Designing a minibinder against an oligopeptide ABC transporter ATP-binding protein

The target is an oligopeptide ABC transporter ATP-binding protein from Bacillales.

Target sequence: MLSIDGLSVSLNGRQLINNVTFTVPKGRITSIIGESGSGKSMTVSAILGLLPVHAQASGAISLNDKNLVEMSPKDKVELRKMHFFTIFQDAANSFSPSTKMKHQLFIFTGHKKGHTKMVFFQKMRLILQDLDLTEDIMERYPFELSGGMLQRCMIACALYTEPTLLIADEPTSALDMLIQKDFIELLKKLNDEKGTTILLITHDLDIAVSAAHSVVVMKKGEVVETGLVTDIFETPKNSYTKLLLENHF

Starting binder sequence: LSDEEHYFRRMRAFLEDLRDAIIEVLDDDDDDDLDEDDREDLEDFLEFVERLIDSYSELIREAERERRQ

Here is the predicted structure of the unmutated complex.
């Protein structure tokens, strides 16, 4: 379980997020929603240990009873390597166009886990099959694969690495509607079948409604409301949350 | 700190981890699994990743300059 308790971040005396408090329960999909500049991205950057060097953070970020705010830079890098997996807004941007998929997939997964190439090939072949991909994609380059196939490759990496926390950072903002829907179903499959804990960052309310179990609503650097997705979207309590939902339709 | 700057910083960190992993694979003297074609592909991959790290570093510097204005 990831727990954020009283997280505040300032830069040059200016408070950027204030007393951010919420949880990401193990095996659940939690979405952070809010307008651009609401503090969503800064909260994720604090979790990952990637705030600018001049930023001051206080409070607690606890993963499995370890406070990440207090960790050294070296320990934060190791935590990211071993415990986190991040899917960025366009998964295709994560792959080198001039490198065969087998090398990239190995570097992202088997190498990270300390597996031999033989163990990697055996495991990845089965995972790709489960995602409706044939193993022959490993001998191909990214430019020979569709965007949807590349997304499935990124999900395969998440399935392979079994991260303590998967962070999906605006993962659909560059995608057309059909590819968005397919990607959300893949995230739900990862969660339903493997129990992967997911933190989903999105400004798209339709994505949050479709994918999340719980929602964290942020405005101007603060958490204004948290709850089950059904409670937030059906019976919002905060006036900002109501306005956000009304403007969406 | 803009949402774009946060994205750039996260992407750069990902690429730095990737660079380190590629270097570890290339530097393993006992890795007889790498034929010359595979080694060459990984060296090209490393060069690609290093170029991207430089590009994101510049985007971060630009965002920092804009924040100060």
């Amino acid at each position: 379980m990831l727990s954020i308790d009283g997280l505040s971040v300032s830069l040059n005396g200016r408070q950027l997020i204030n007393n951010v408090t919420f949880t990401v329960p193990k095996g659940r999909i939690t979405s952070i929603i809010g307008e651009s500049g609401s503090g969503k991205s800064m909260t994720v950057s604090a979790i990952l240990g990637l705030l600018p060097v001049h930023a001051q953070a206080s409070g607690a970020i606890s993963l499995n009873d370890k406070n990440l705010v207090e960790m050294s830079p070296k320990d934060k890098v190791e935590l990211r390597k071993m415990h986190f997996f991040t899917i960025f807004q366009d998964a295709a941007n994560s792959f080198s166009p001039s490198t065969k998929m087998k090398h990239q997939l190995f570097i992202f997964t088997g190498h990270k886990k300390g597996h031999t190439k033989m163990v990697f090939f055996q495991k990845m072949r089965l995972i790709l099959q489960d995602l409706d991909l044939t193993e022959d994609i490993m001998e191909r380059y990214p430019f020979e694969l569709s965007g949807g196939m590349l997304q499935r490759c990124m999900i395969a990496c998440a399935l392979y690495t079994e991260p303590t926390l998967l962070i999906a950072d605006e993962p659909t903002s560059a995608l057309d509607m059909l590819i968005q829907k397919d990607f959300i179903e893949l995230l739900k499959k990862l969660n339903d079948e493997k129990g992967t804990t997911i933190l989903l960052i999105t400004h798209d309310l339709d994505i949050a409604v479709s994918a999340a179990h719980s929602v964290v609503v942020m405005k101007k650097g603060e958490v204004v409301e948290t709850g089950l997705v059904t409670d937030i979207f059906e019976t919002p309590k905060n006036s900002y949350t109501k306005l956000l939902l009304e403007n969406h339709f | 700190l803009s949402d774009e700057e946060h994205y750039f910083r996260r992407m750069r960190a990902f690429l730095e981890d990737l660079r380190d992993a590629i270097i570890e694979v290339l530097d393993d003297d006992d890795d007889d699994d790498l034929d010359e074609d595979d080694r060459e592909d990984l060296e090209d991959f490393l060069e690609f990743v290093e170029r991207l790290i430089d590009s994101y570093s510049e985007l971060i510097r630009e965002a920092e300059r804009e924040r100060r204005q």

All structures and binding outcomes here are computational predictions, and none has been measured.

Problem: The starting binder is the first template, the design each step must beat. What do D3T and M11I do in its first helix?

Solution: The pair is predicted to be deleterious. Binder D3 hydrogen-bonds to target S36 and the backbone of G37, whereas threonine only grazes that loop. I11 packs on target F88 as methionine does. The lost bonds are a plausible cause, though the substitutions are not tested separately.

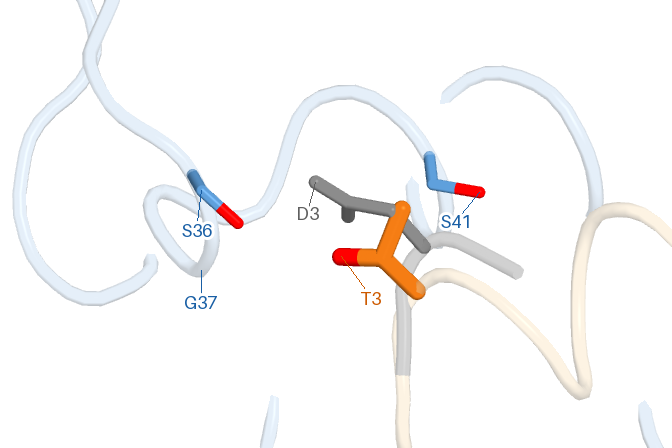
D3T beside target S36, G37 and S41, with the old side chain gray, the new one orange and target residues blue. In every panel, a dashed line is a polar contact in that particular model; the text goes by what most predictions agree on, which may be fewer bonds.

Problem: What follows from D33G, in the loop between the binder's helices?

Solution: The substitution is predicted to be neutral, so the template stays. D33 only brushes target K117 and glycine makes no lasting contact, so there seems little to lose.

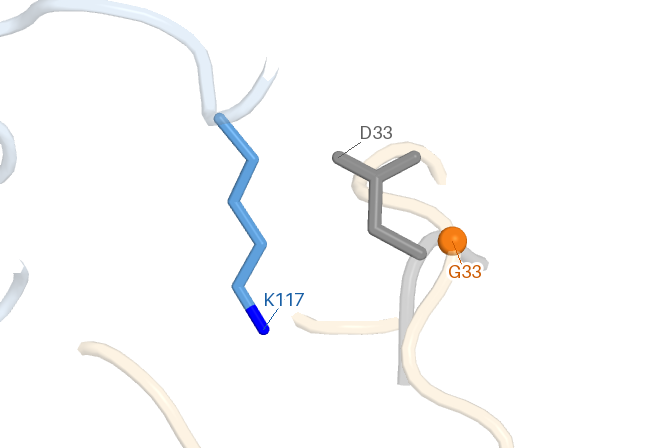
D33G near target K117.

Problem: How does Y7F fare in the first helix?

Solution: It ranks about level with the template and is not kept. Without the hydroxyl, the ring still rests on target F88 but loses Q89, a contact that appears dispensable.

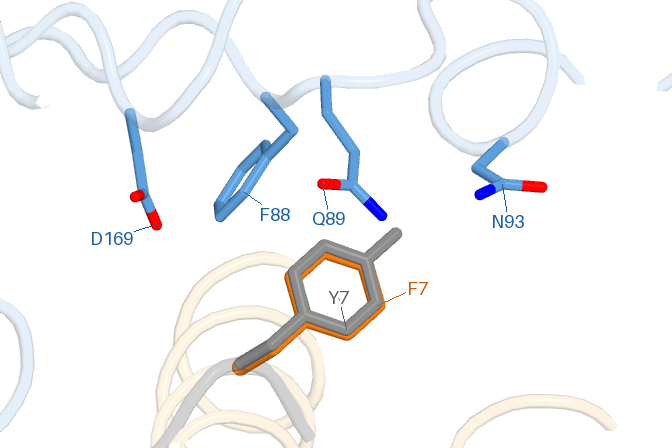
Y7F with target F88, Q89, N93 and D169.

Problem: What is the effect of D41Q, in the second helix?

Solution: The calculation favors it, and it enters the template. Aspartate hardly reaches the target, while glutamine hydrogen-bonds to target Y141 and the backbone of K100 and packs on H103. Its extra length and its amide, which can donate as well as accept hydrogen bonds, probably suit this polar patch.

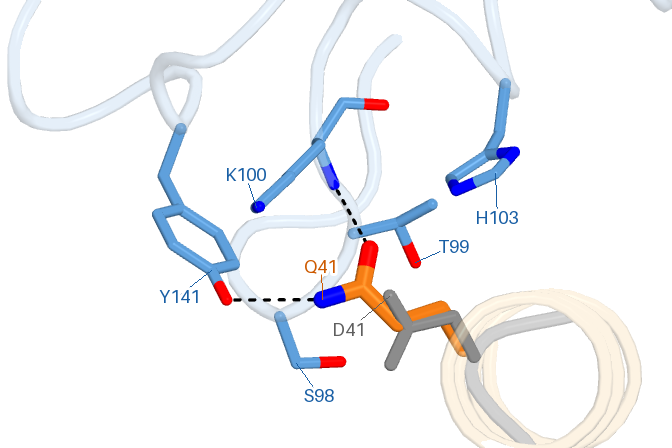
D41Q among target S98, T99, K100, H103 and Y141.

Problem: What happens with L42Y and D44T, further along that helix?

Solution: The design ranks higher, and both substitutions are carried forward. Y42 keeps leucine's packing on target H103 and I107 and adds a hydrogen bond to H103. Position 44 barely meets target S98 with either side chain. Elsewhere, binder Y7 gains a hydrogen bond to target N93. Y42 offers the more obvious explanation, but its share is not isolated.

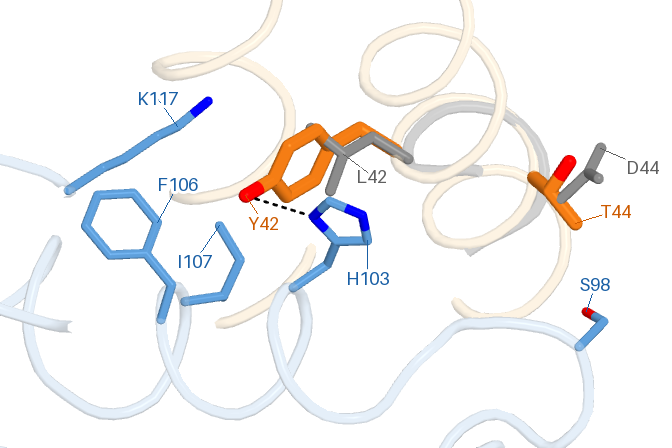
L42Y and D44T with target S98, H103, F106, I107 and K117.

Problem: How does the template respond to D3E and E24M in the first helix, with F45A in the second?

Solution: By the model, this variant is less likely to bind, and it is dropped. E3 keeps the charge but loses the bonds to target S36 and G37, suggesting that length matters there. M24 trades a hydrogen bond to target H111 for packing. Binder F45 spans target S96, T99, Q104 and I107, of which alanine retains only T99. Any of these losses could contribute.

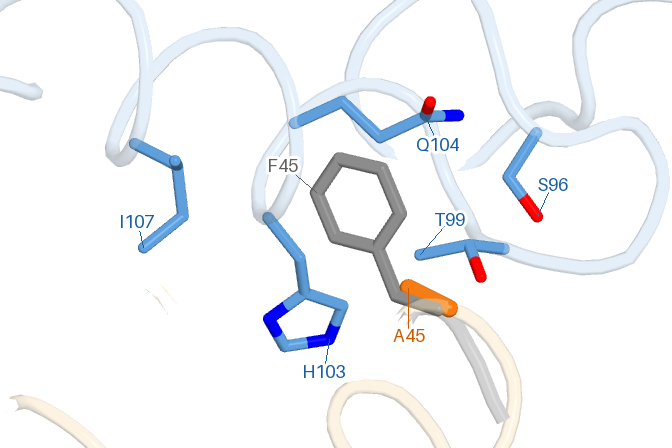
F45A facing target S96, T99, H103, Q104 and I107.

Problem: What does L34M do in the connecting loop?

Solution: The ranking hardly moves, and L34 stays. Both leucine and methionine merely skim target K117, so the interface is much the same.

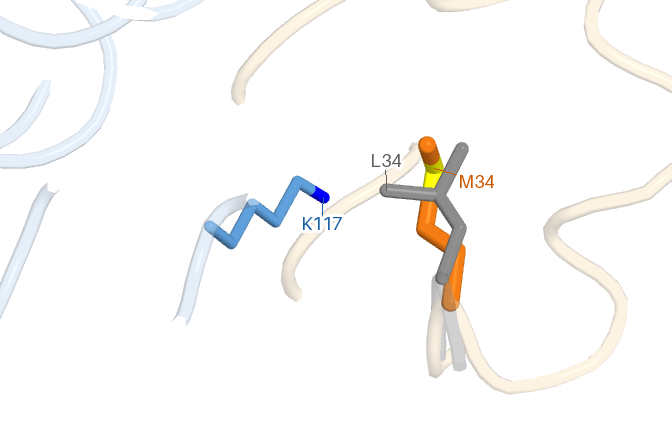
L34M near target K117.

Problem: What comes of L1P at the binder's N-terminus, with L15F and D17M in the first helix?

Solution: The combination is predicted to be beneficial and becomes the template. P1 keeps the packing on target M42 and P52 and adds L11, a nonpolar patch suited to proline's ring. F15 reaches target S94, where leucine has no stable contact. M17 packs on target K81 as aspartate does, although binder D20 loses its salt bridge to that lysine. Added packing may outweigh this loss, but no single substitution can be credited.

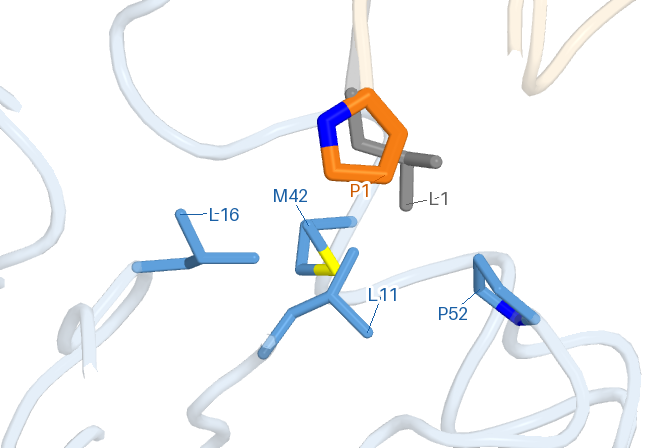
L1P beside target L11, L16, M42 and P52.

Problem: How does R67W, near the end of the second helix, compare?

Solution: Its predicted effect is neutral, and it is not adopted. Tryptophan keeps arginine's contact with target L11 and adds L16. The contacts do not explain why this extra packing brings no gain.

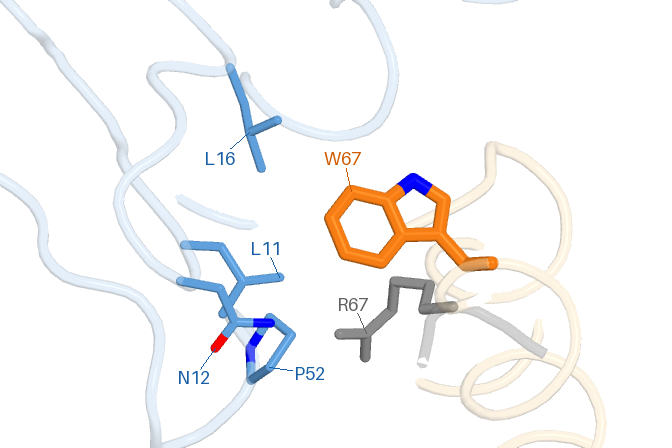
R67W with target L11, N12, L16 and P52.

Problem: What does H6L change in the first helix?

Solution: The calculation neither favors nor disfavors it, so H6 remains. Leucine gives up the hydrogen bond to target S45, still packs on S41 and M42, and picks up P52. Binder R10 gains a bond to target S41 but leaves F88, and binder Y7 loses its bond to N93. The gains and losses may roughly cancel.

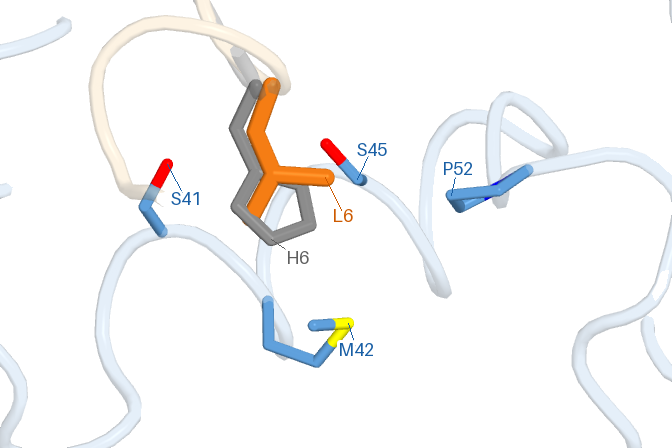
H6L with target S41, M42, S45 and P52.

Problem: What if H6L comes with A21G in the first helix and D37E in the second?

Solution: The variant ranks about the same as the template, which is retained. L6 makes the same trade as before. Glycine loses most of alanine's packing on target I107, while E37 forms a salt bridge to target K100, which the shorter aspartate does not. These effects could be small or could offset each other.

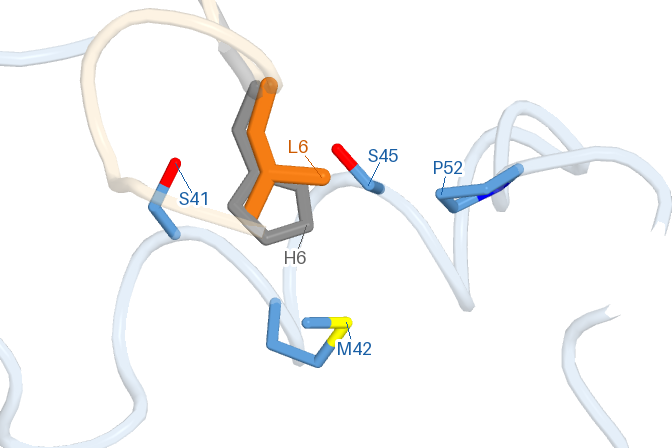
H6L near target S41, M42, S45 and P52.

Problem: What is the result of D3I and A13F in the first helix, with F45I in the second?

Solution: This design ranks far lower and is discarded. Isoleucine's side chain cannot make D3's hydrogen bonds. F13 packs on target L50, as alanine already does. I45 contacts target T99, H103 and Q104 but misses S96 and I107, which the broader phenylalanine covers. Weakening both helices' contacts at once may explain the large drop, though the bulk at position 13 could also matter.

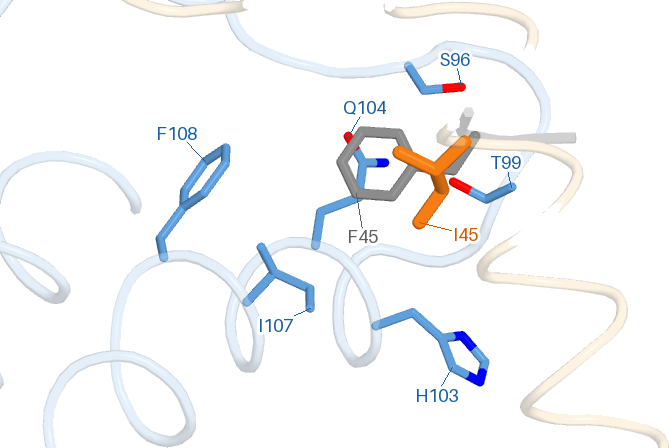
F45I facing target S96, T99, H103, Q104, I107 and F108.

Problem: How do H6Q, M11D and A13W fare together in the first helix?

Solution: They are disfavored by the calculation, and the template stands. Q6 preserves the hydrogen bond to target S45. D11 loses methionine's contact with target N93 and puts a charge against nonpolar F88, which is probably costly. W13 adds target R80 to its L50 contact. Binder Y7 also shifts from target F88 and N93 toward D169, so the cause cannot be pinned on one position.

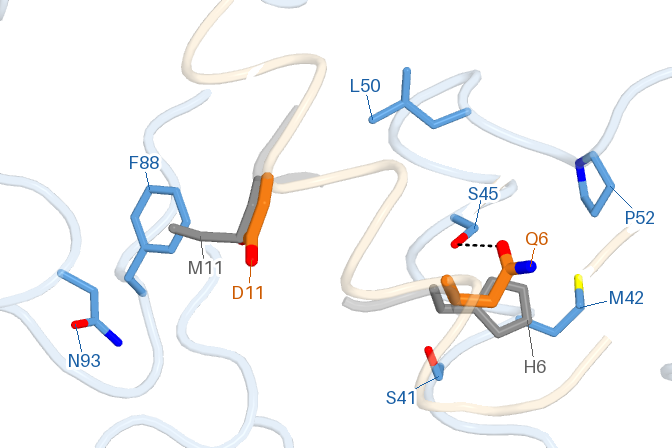
H6Q and M11D with target S41, M42, S45, L50, P52, F88 and N93.

Problem: What does D37E do by itself?

Solution: It is predicted to be neutral and is left out. Glutamate again forms the salt bridge to target K100 that aspartate lacks. Such a pairing may gain little over leaving both charges in water.

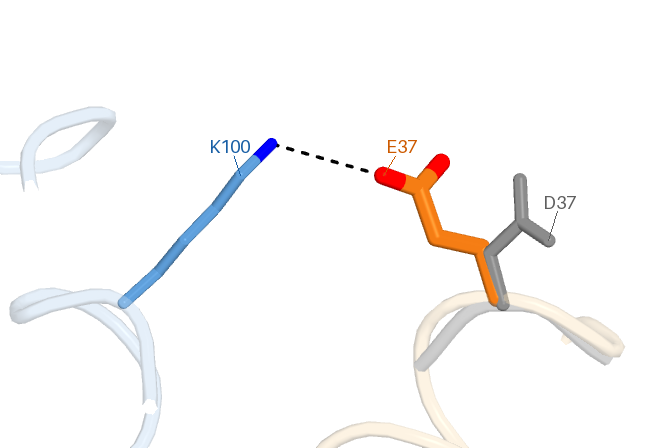
D37E beside target K100.

Problem: What happens when H6L is paired with L18T, also in the first helix?

Solution: The ranking is essentially unchanged, and neither is kept. L6 again exchanges target S45 for P52. Binder L18 packs on target I107 and F108, which the smaller threonine scarcely reaches. Since H6L alone is predicted to be neutral, this packing appears expendable, perhaps because neighboring binder residues cover the same patch.

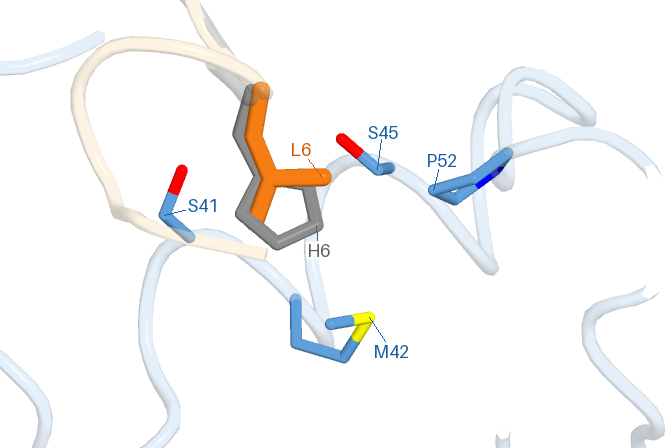
H6L alongside target S41, M42, S45 and P52.

The best design carries L1P, L15F, D17M, D41Q, L42Y and D44T. It ranks far higher than the start, with a confidently predicted interface.

Final binder sequence: PSDEEHYFRRMRAFFEMLRDAIIEVLDDDDDDDLDEDDREQYETFLEFVERLIDSYSELIREAERERRQ

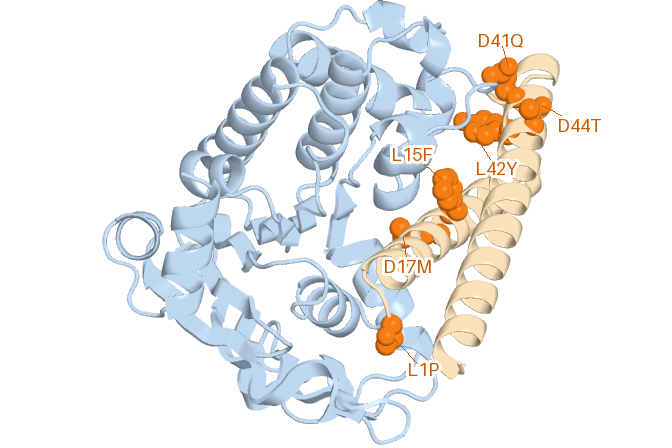
The final complex, with the target pale blue, the binder pale orange and side chains that differ from the start as orange spheres.

On the binder's first helix, the predictions favor a short hydrogen-bonding aspartate at position 3, against target S36 and G37, and methionine at 11, against F88 and N93. Binder R10 pairs with target D169 and bonds to S41 and S45, and binder F14 packs on target F88, S94 and F108. Both look central, though neither is varied. The nonpolar P1, F15 and M17 are favored as a group.

On the second helix, the predictions favor a glutamine at 41 that reaches target K100 and Y141, tyrosine at 42 against H103 and I107 (tested only with T44), and a broad aromatic ring at 45. Binder positions 6, 7, 18, 21, 33, 34, 37 and 67 tolerate some change without predicted gain. The substitutions to avoid, on evidence from combinations only, are those that replace D3, M11 or F45, remove E24's hydrogen bond, or put a large aromatic residue at position 13.